# Shaping a helical minibinder against TM_0253

The surface this binder covered on TM_0253, a UPF0102 protein from Thermotoga maritima, was a hydrophobic patch between two acidic margins. Short helical turns and loops formed one side, and beta strands with accessible backbone formed the other. The binder was a 92-residue pair of helices that laid its first helix across the patch.

Nothing here was measured: every structure and every verdict on binding came from computation.

Target sequence: MMDWKEAEELACKFLKKKGYKILERNYRTKYGEIDIVARDGREIVFVEVKSGSGKVDPLERIDLKKVRNLEQTARFYMIQNKLKGPARVDFVRVTPEGIDHFEGIWLG

Starting binder: GISKKEKEAIEKLENKMLYQYFIIKSAERKLKRNGRRLKELKEEGKGDSEEAKEIKKDSIPLSKQLKEAQKKYGKLLKKYKKLMKKVAKDNQ

Folding the sequences together gives this model.
Amino acid sequence: MMDWKEAEELACKFLKKKGYKILERNYRTKYGEIDIVARDGREIVFVEVKSGSGKVDPLERIDLKKVRNLEQTARFYMIQNKLKGPARVDFVRVTPEGIDHFEGIWLG
Amino acid sequence: GISKKEKEAIEKLENKMLYQYFIIKSAERKLKRNGRRLKELKEEGKGDSEEAKEIKKDSIPLSKQLKEAQKKYGKLLKKYKKLMKKVAKDNQ
């Protein structure tokens, strides 16, 4: 079983290979946390890392409330860092079978 | 009002639809990016380049993923509408 530190490290290496710049890791506020903050060109990318055994898709545990909380935390990050550019929320799934990247979800 | 059991059933369907929505949006974004790059390569006279071939190859599973997720979303939406009609009737 892969621990959280290993999954996050693999996700970071994966994103770097795709040309993303890692800006911050484990950003926490009173109201939420973001695993990885990255830049894809002009776009700020807020990444949630999900890991699992491969028997059950870890993304099946995602719900609307959790996504809304992630977006609120991301907006706080943008304000605190005076960022106005385009942004999105991504998920990176890490399983024994490999790494999958789900891009560009922003519910508003 | 709506029972706890009904609320849980509604939420479960909504979360399943959200999962398929993520797959759809991600695949759409990737296919659009691939399409733009292919257009650029054709305009540069590189439509038969190794890069163009790799993009076309990569786009095949993305298109399949999109179609499958759209089908699953459609089935979940039908279930959702049926459930919501039943809940409304049972709570008149």

In the starting model, binder F22 sat among the target's I62, V67, F91 and I105. To one side, binder N15, L18 and Y19 met the target stretch from D57 to D63. To the other, binder S26, R29, K30 and R33 gathered around target E103.

At each step, a script applied mutations to the parent sequence, meaning the best design up to that point.

## Step 1: F22I, Y73F, K79A

F22I put a smaller, branched side chain on the hydrophobic patch, while Y73F and K79A altered second-helix residues with no lasting target contact. Predicted binding was improved, and this became the parent sequence.

I22 kept the target's I62, F91 and I105 and exchanged V67 for F102. Isoleucine may fit the patch more comfortably, although the other mutations could share the credit.

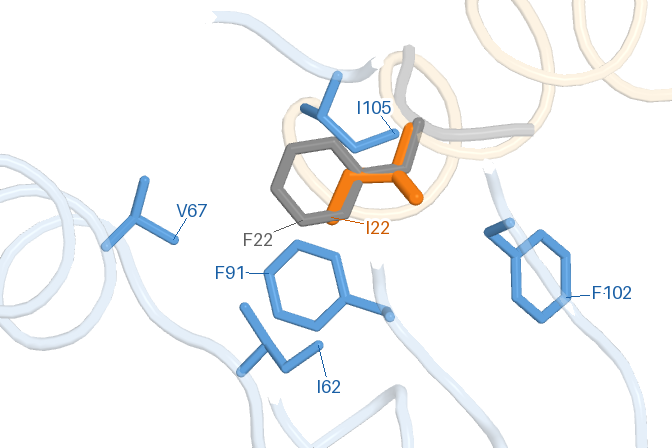
Binder F22I, with the old side chain gray, the new one orange, and target I62, V67, F91, F102 and I105 blue. Throughout, dashed lines are the polar contacts of just the one model drawn; the text follows the consensus of the predictions, so the two can differ.

## Step 2: Y19F, K30N, R33E

Binder Y19 had hydrogen-bonded to target D57 and R93, K30 had bonded to the backbone of target H101, and R33 had a salt bridge with target E103. The variant ranked far lower, with no reliable placement on the target. Removing the tyrosine hydroxyl and putting an acid beside E103 were both plausible causes.

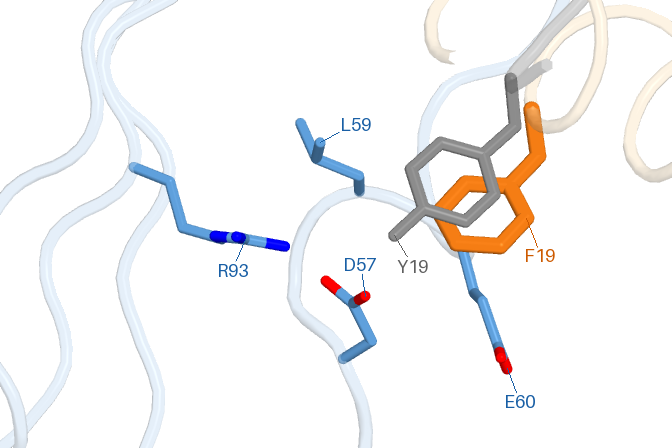
Binder Y19F with target D57, L59, E60 and R93.

## Step 3: K16I, I23P, R37K

Of these first-helix residues, only I23 reached the target, grazing its F102. The predicted effect was strongly negative, and the binder's position became uncertain. Proline lacks the backbone hydrogen that a helix needs, so it probably distorted the middle of the binding helix.

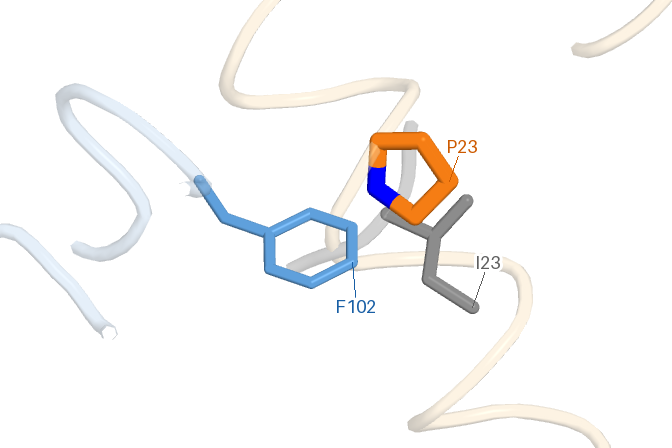
Binder I23P with target F102.

## Step 4: N15S, Y19R, I23H

Binder N15 had touched target D63 and bonded to the L64 backbone, Y19 had bonded to target D57 and R93, and I23 had brushed target F102. Predicted binding was essentially unchanged, so the parent sequence stayed.

S15 kept only D63. R19 hydrogen-bonded to the target backbone at L59, E60 and I62, while H23 took over the bond to D57. Gains and losses may have cancelled.

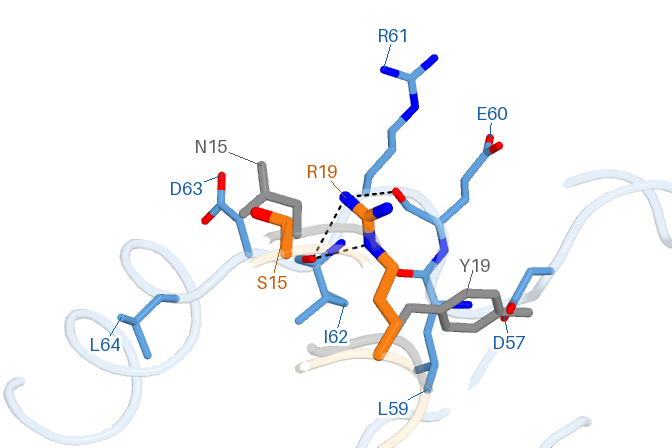
Binder Y19R and N15S with target D57, L59, E60, I62, D63 and L64.

## Step 5: I23F, R29D, K30Q

Binder R29 had formed salt bridges with target E43 and E103, K30 had held the target's H101 backbone, and I23 lay at the edge of target F102. This design badly underperformed in silico and yielded no trustworthy complex. An aspartate facing those glutamates was likely repelled, though the other mutations may have contributed.

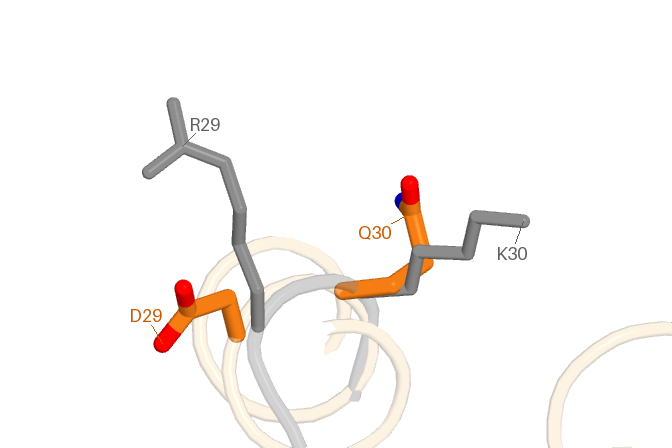
Binder R29D and K30Q, with the old binder overlaid on the new model.

## Step 6: I2P, A88K, N91H

These residues lay near the binder's two ends, and none had a persistent target contact. The variant ranked higher and became the parent sequence.

The new residues also stayed off the target, although binder L18 gained a contact with target L107. An indirect effect on the helices was possible, but the contacts offered no clear explanation.

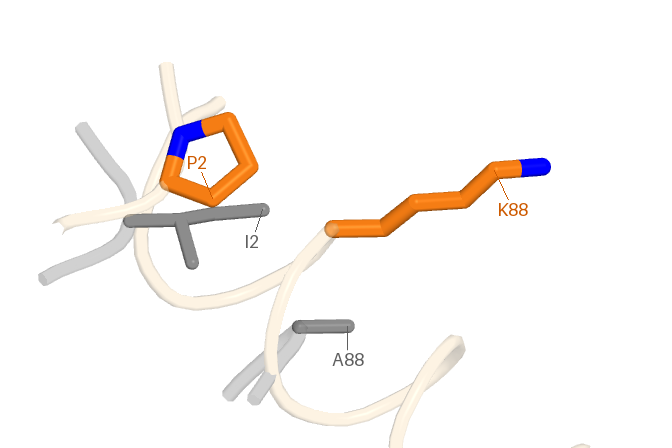
Binder I2P and A88K, with no target residue near enough to draw.

## Step 7: Y19R, I23L, Q65I

Binder Y19 had bonded to target D57 and rested against L59 and E60, while binder I23 and Q65 skimmed target F102. The result was predicted to bind worse.

R19 made backbone hydrogen bonds and a salt bridge with target E60, L23 leaned on F102, and I65 made no lasting contact. However, binder L18 lost target I62 and L107, and binder Y21 also lost L107. The new polar contacts apparently did not repay the lost packing.

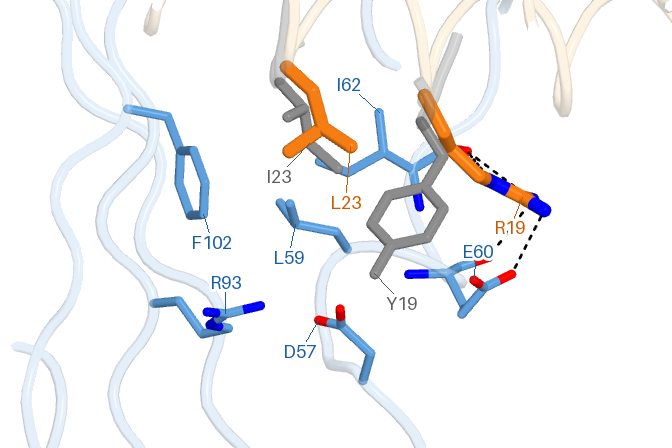
Binder Y19R and I23L with target D57, L59, E60, I62, R93 and F102.

## Step 8: Y21L, E28Q, D48N

Binder Y21 had rested on target L107, whereas E28 and D48 were outside the interface. The ranking hardly moved, and the mutations were dropped. L21 only grazed L107, but binder K25 picked up target I105, suggesting some give along this edge.

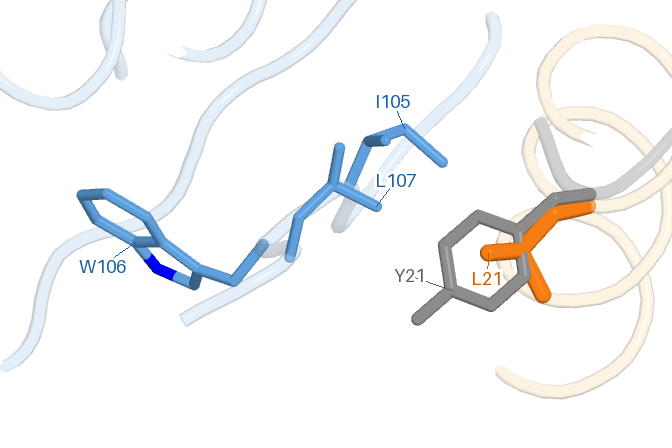
Binder Y21L with target I105, W106 and L107.

## Step 9: D48N, K57A, Q65E

Among these binder residues, only Q65 approached the target, at F102. The predicted effect was neutral, leaving the parent sequence in place. E65 kept the same faint contact, so charge at these positions seemed to matter little.

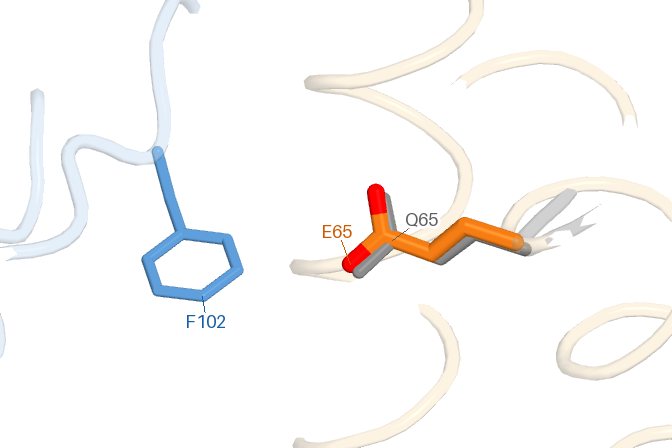
Binder Q65E with target F102.

## Step 10: G45A, Q65E, A79K

Binder Q65, at the fringe of target F102, changed along with the noncontacting G45 and A79. The variant ranked about level and was not kept.

E65 still skimmed F102, while binder L18 lost packing with target I62, and Y19 with target D57. Restoring K79 at no evident cost hinted that K79A had mattered little in step 1.

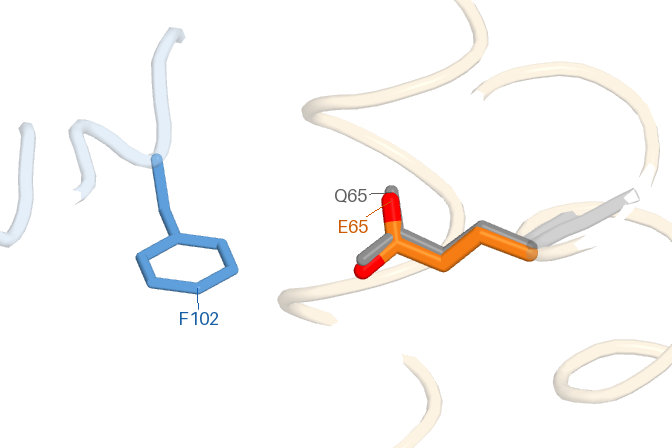
Binder Q65E beside target F102.

## Step 11: N15S, Y19R, I23Y

In the parent sequence, N15 met target D63 and L64, Y19 met D57, L59 and E60, and I23 lightly touched F102. Predicted binding was reduced.

S15 kept D63, R19 bonded to the target's I62 backbone, and Y23 bonded to D57 and the L59 backbone. Despite added packing elsewhere, binder L18 and I22 both lost I62. The bulky tyrosine may have shifted the helix off that part of the patch.

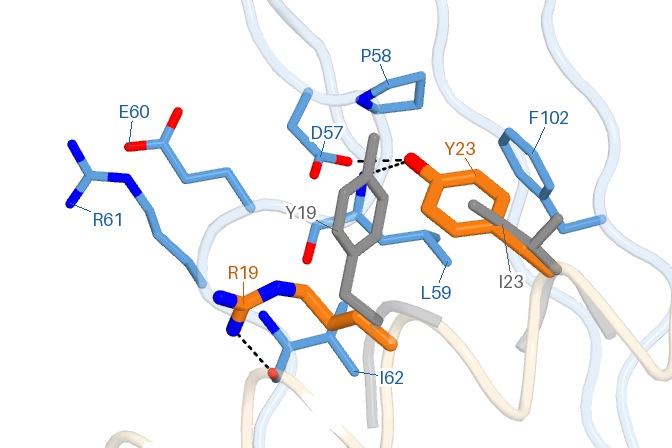
Binder Y19R and I23Y with target D57 through I62 and F102.

## Step 12: Y19R, Y21G, I23H

These mutations replaced binder Y19 at target D57, Y21 at target L107, and I23 near target F102. The design performed much like the parent sequence in silico and was set aside.

R19 bonded to the target backbone as in step 4, H23 lay against target L59 and F102, and G21 made no lasting contact. Histidine again accompanied a tolerated R19, this time without bonding to D57, so its size may have mattered more than that bond.

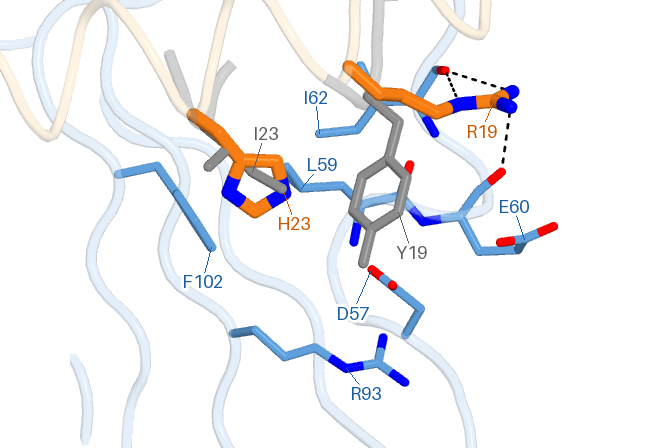
Binder Y19R and I23H with target D57, L59, E60, I62, R93 and F102.

## Step 13: Y19H, I22F, S26H

Binder Y19 had bonded to target D57, I22 had filled the hydrophobic patch, and S26 had sat against target F102 while bonding to the E103 backbone. Predicted binding was sharply reduced, with no dependable arrangement of the two chains.

The starting design had accommodated F22, which pointed toward the histidines. A ring at position 26 probably crowded the target strand, and H19 may have been too short to replace tyrosine.

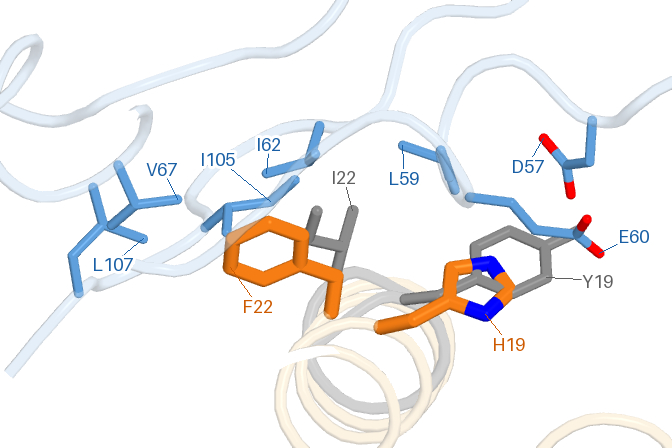
Binder I22F and Y19H with target D57, L59, E60, I62, V67, I105 and L107.

## Step 14: E8K, Q20H, A69N

Binder E8 and Q20 in the first helix, and A69 in the second, had no consistent target contacts. The variant outperformed the parent sequence in silico and replaced it.

The new side chains did not engage the target either, but binder I23 gained target L59, and binder K25 gained target I105. The mutations may have subtly changed how the binding helix sat.

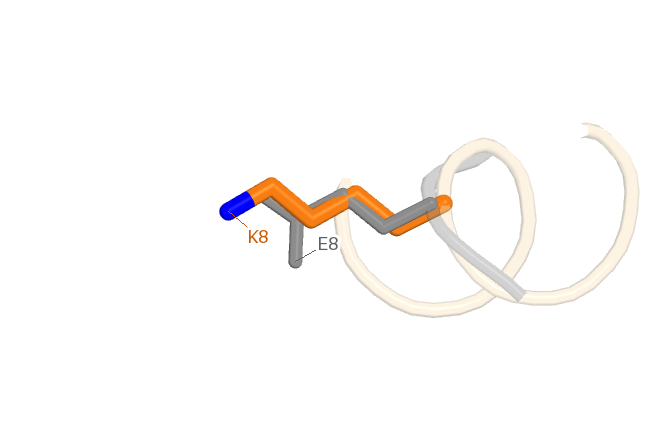
Binder E8K, with no target residue close enough to show.

## Step 15: H20Q, Y21F, N69A

H20Q and N69A reversed two noncontacting mutations from step 14, while Y21F removed the hydroxyl from a ring now resting on target I105. This combination ranked lower.

F21 moved to target L107, and binder E11 gained a salt bridge with target K65. Meanwhile, binder I23 lost target L59 and F102, and K25 lost I105. That fitted an indirect role for H20 or N69, although Y21F could also have been responsible.

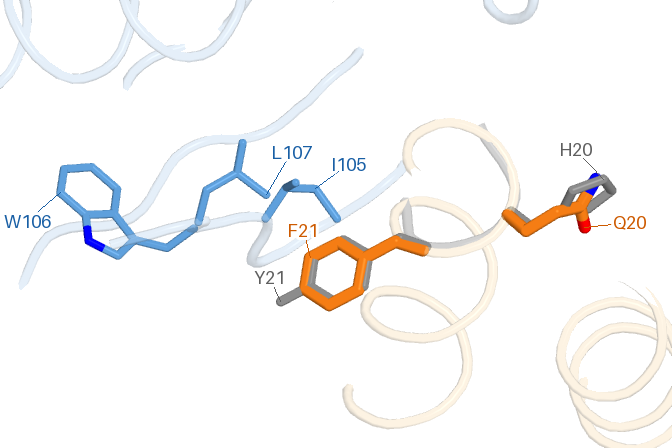
Binder Y21F and H20Q with target I105, W106 and L107.

## Step 16: Y19R, K25G, G47D

Binder Y19 had engaged target D57, L59 and E60, K25 had lain on target I105, and G47 sat in the loop, off the interface. The predicted effect was negative.

R19 again found the target backbone, and G25 only brushed target E103. Binder L18 and I22 lost target I62, and I22 also lost F91. As in steps 7 and 11, poorer hydrophobic packing was a likely cause, and glycine may also have loosened the helix.

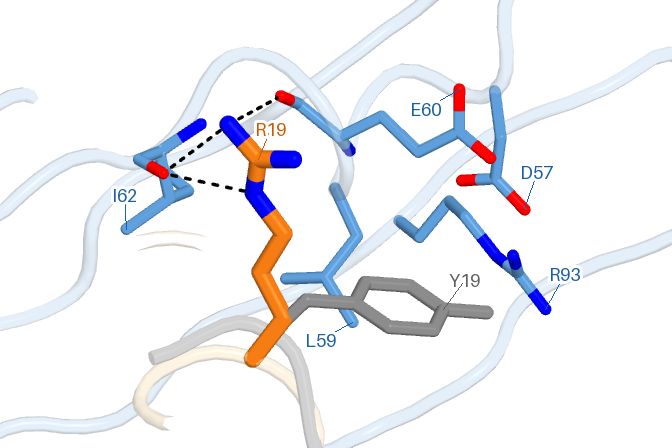
Binder Y19R with target D57, L59, E60, I62 and R93.

## Step 17: E11S, K46E, E50K

None of these charged binder residues had a regular partner on the target. Predicted binding was about the same, and the parent sequence was retained.

The replacements stayed clear of the interface. Binder Y21 gained a hydrogen bond to the target's W106 backbone, perhaps offsetting the loss of the packing acquired in step 14.

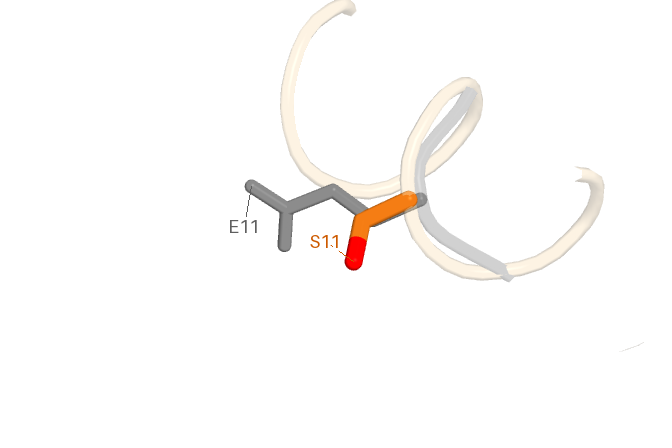
Binder E11S, with no target residue within drawing distance.

## Step 18: Y19I, I22Y, K25F

Binder I22 had nestled among target L59, I62, F91, F102 and I105, flanked by Y19 at target D57 and K25 at I105. The variant was predicted to bind far worse and could not be placed with confidence. Tyrosine at 22 may have forced a hydroxyl into a nonpolar site, while isoleucine at 19 had no group to bond to D57.

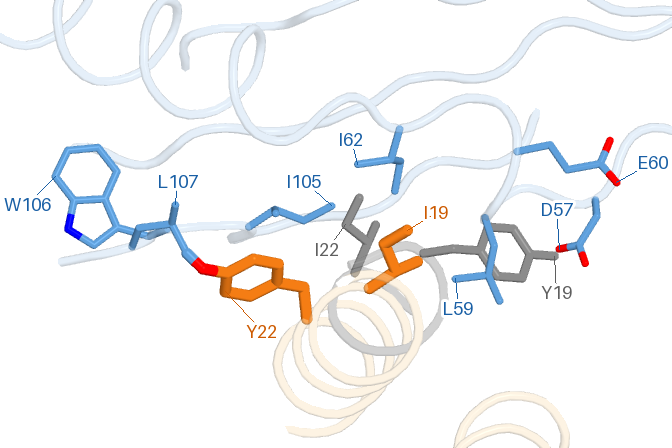
Binder I22Y and Y19I with target D57, L59, E60, I62 and I105 through L107.

## Step 19: Y19H, S26H, K30G

Binder S26 and K30 had hydrogen-bonded to the target backbone at E103 and H101, and Y19 to target D57. The design underperformed by a wide margin in silico, leaving its contacts unresolved. It shared Y19H and S26H with step 13, strengthening the suspicion against that pair without separating their effects.

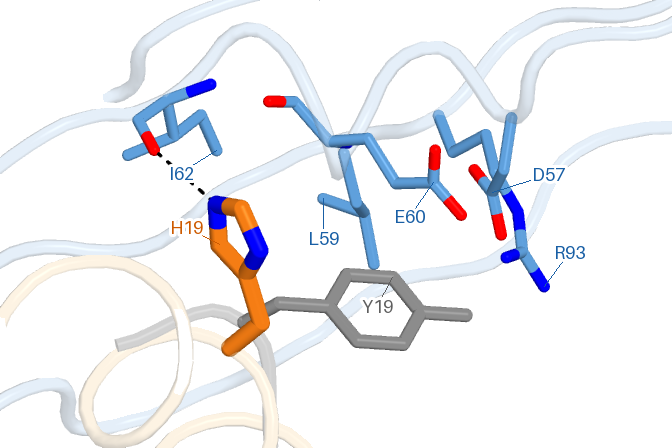
Binder Y19H with target D57, L59, E60, I62 and R93.

## What this target wants from a binder

The best design came from step 14 and carried I2P, E8K, Q20H, F22I, A69N, Y73F, K79A, A88K and N91H. It ranked far above the start, with a moderately confident predicted interface.

Final binder: GPSKKEKKAIEKLENKMLYHYIIIKSAERKLKRNGRRLKELKEEGKGDSEEAKEIKKDSIPLSKQLKENQKKFGKLLKAYKKLMKKVKKDHQ

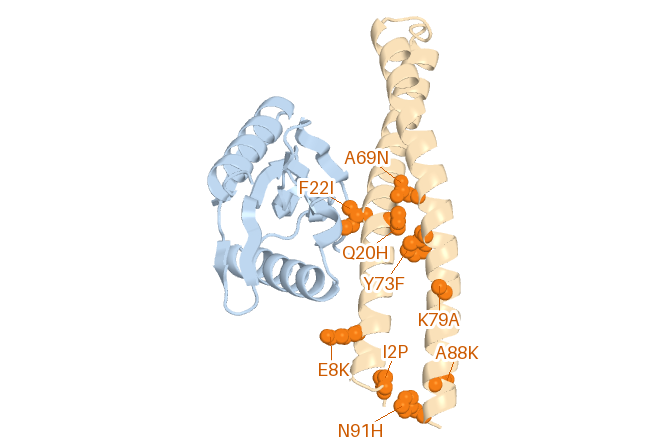
The final complex, with the target pale blue, the binder pale orange, and side chains that differ from the start as orange spheres.

The predictions favored an unbroken helix with a hydrophobic centre. Binder I22 covered the target's L59, I62, F91, F102 and I105, supported by L18 and I23. Only F22I among the retained mutations touched the target directly, so positions outside the interface also appeared worth exploring.

On one flank, the models preferred tyrosine at binder position 19, where it could both pack and hydrogen-bond to target D57, with N15 bonding to the target backbone nearby. Arginine at 19 broke even only alongside H23. On the other flank, they favored a small, polar S26 against the target strand and positive R29, K30 and R33 around target E103. Binder position 21 was more forgiving.

The largest predicted losses came in designs with proline at binder position 23, an acid at 29 or 33, tyrosine at 22, or histidines at 19 and 26. Each arrived with other mutations, so these are inferred features to avoid.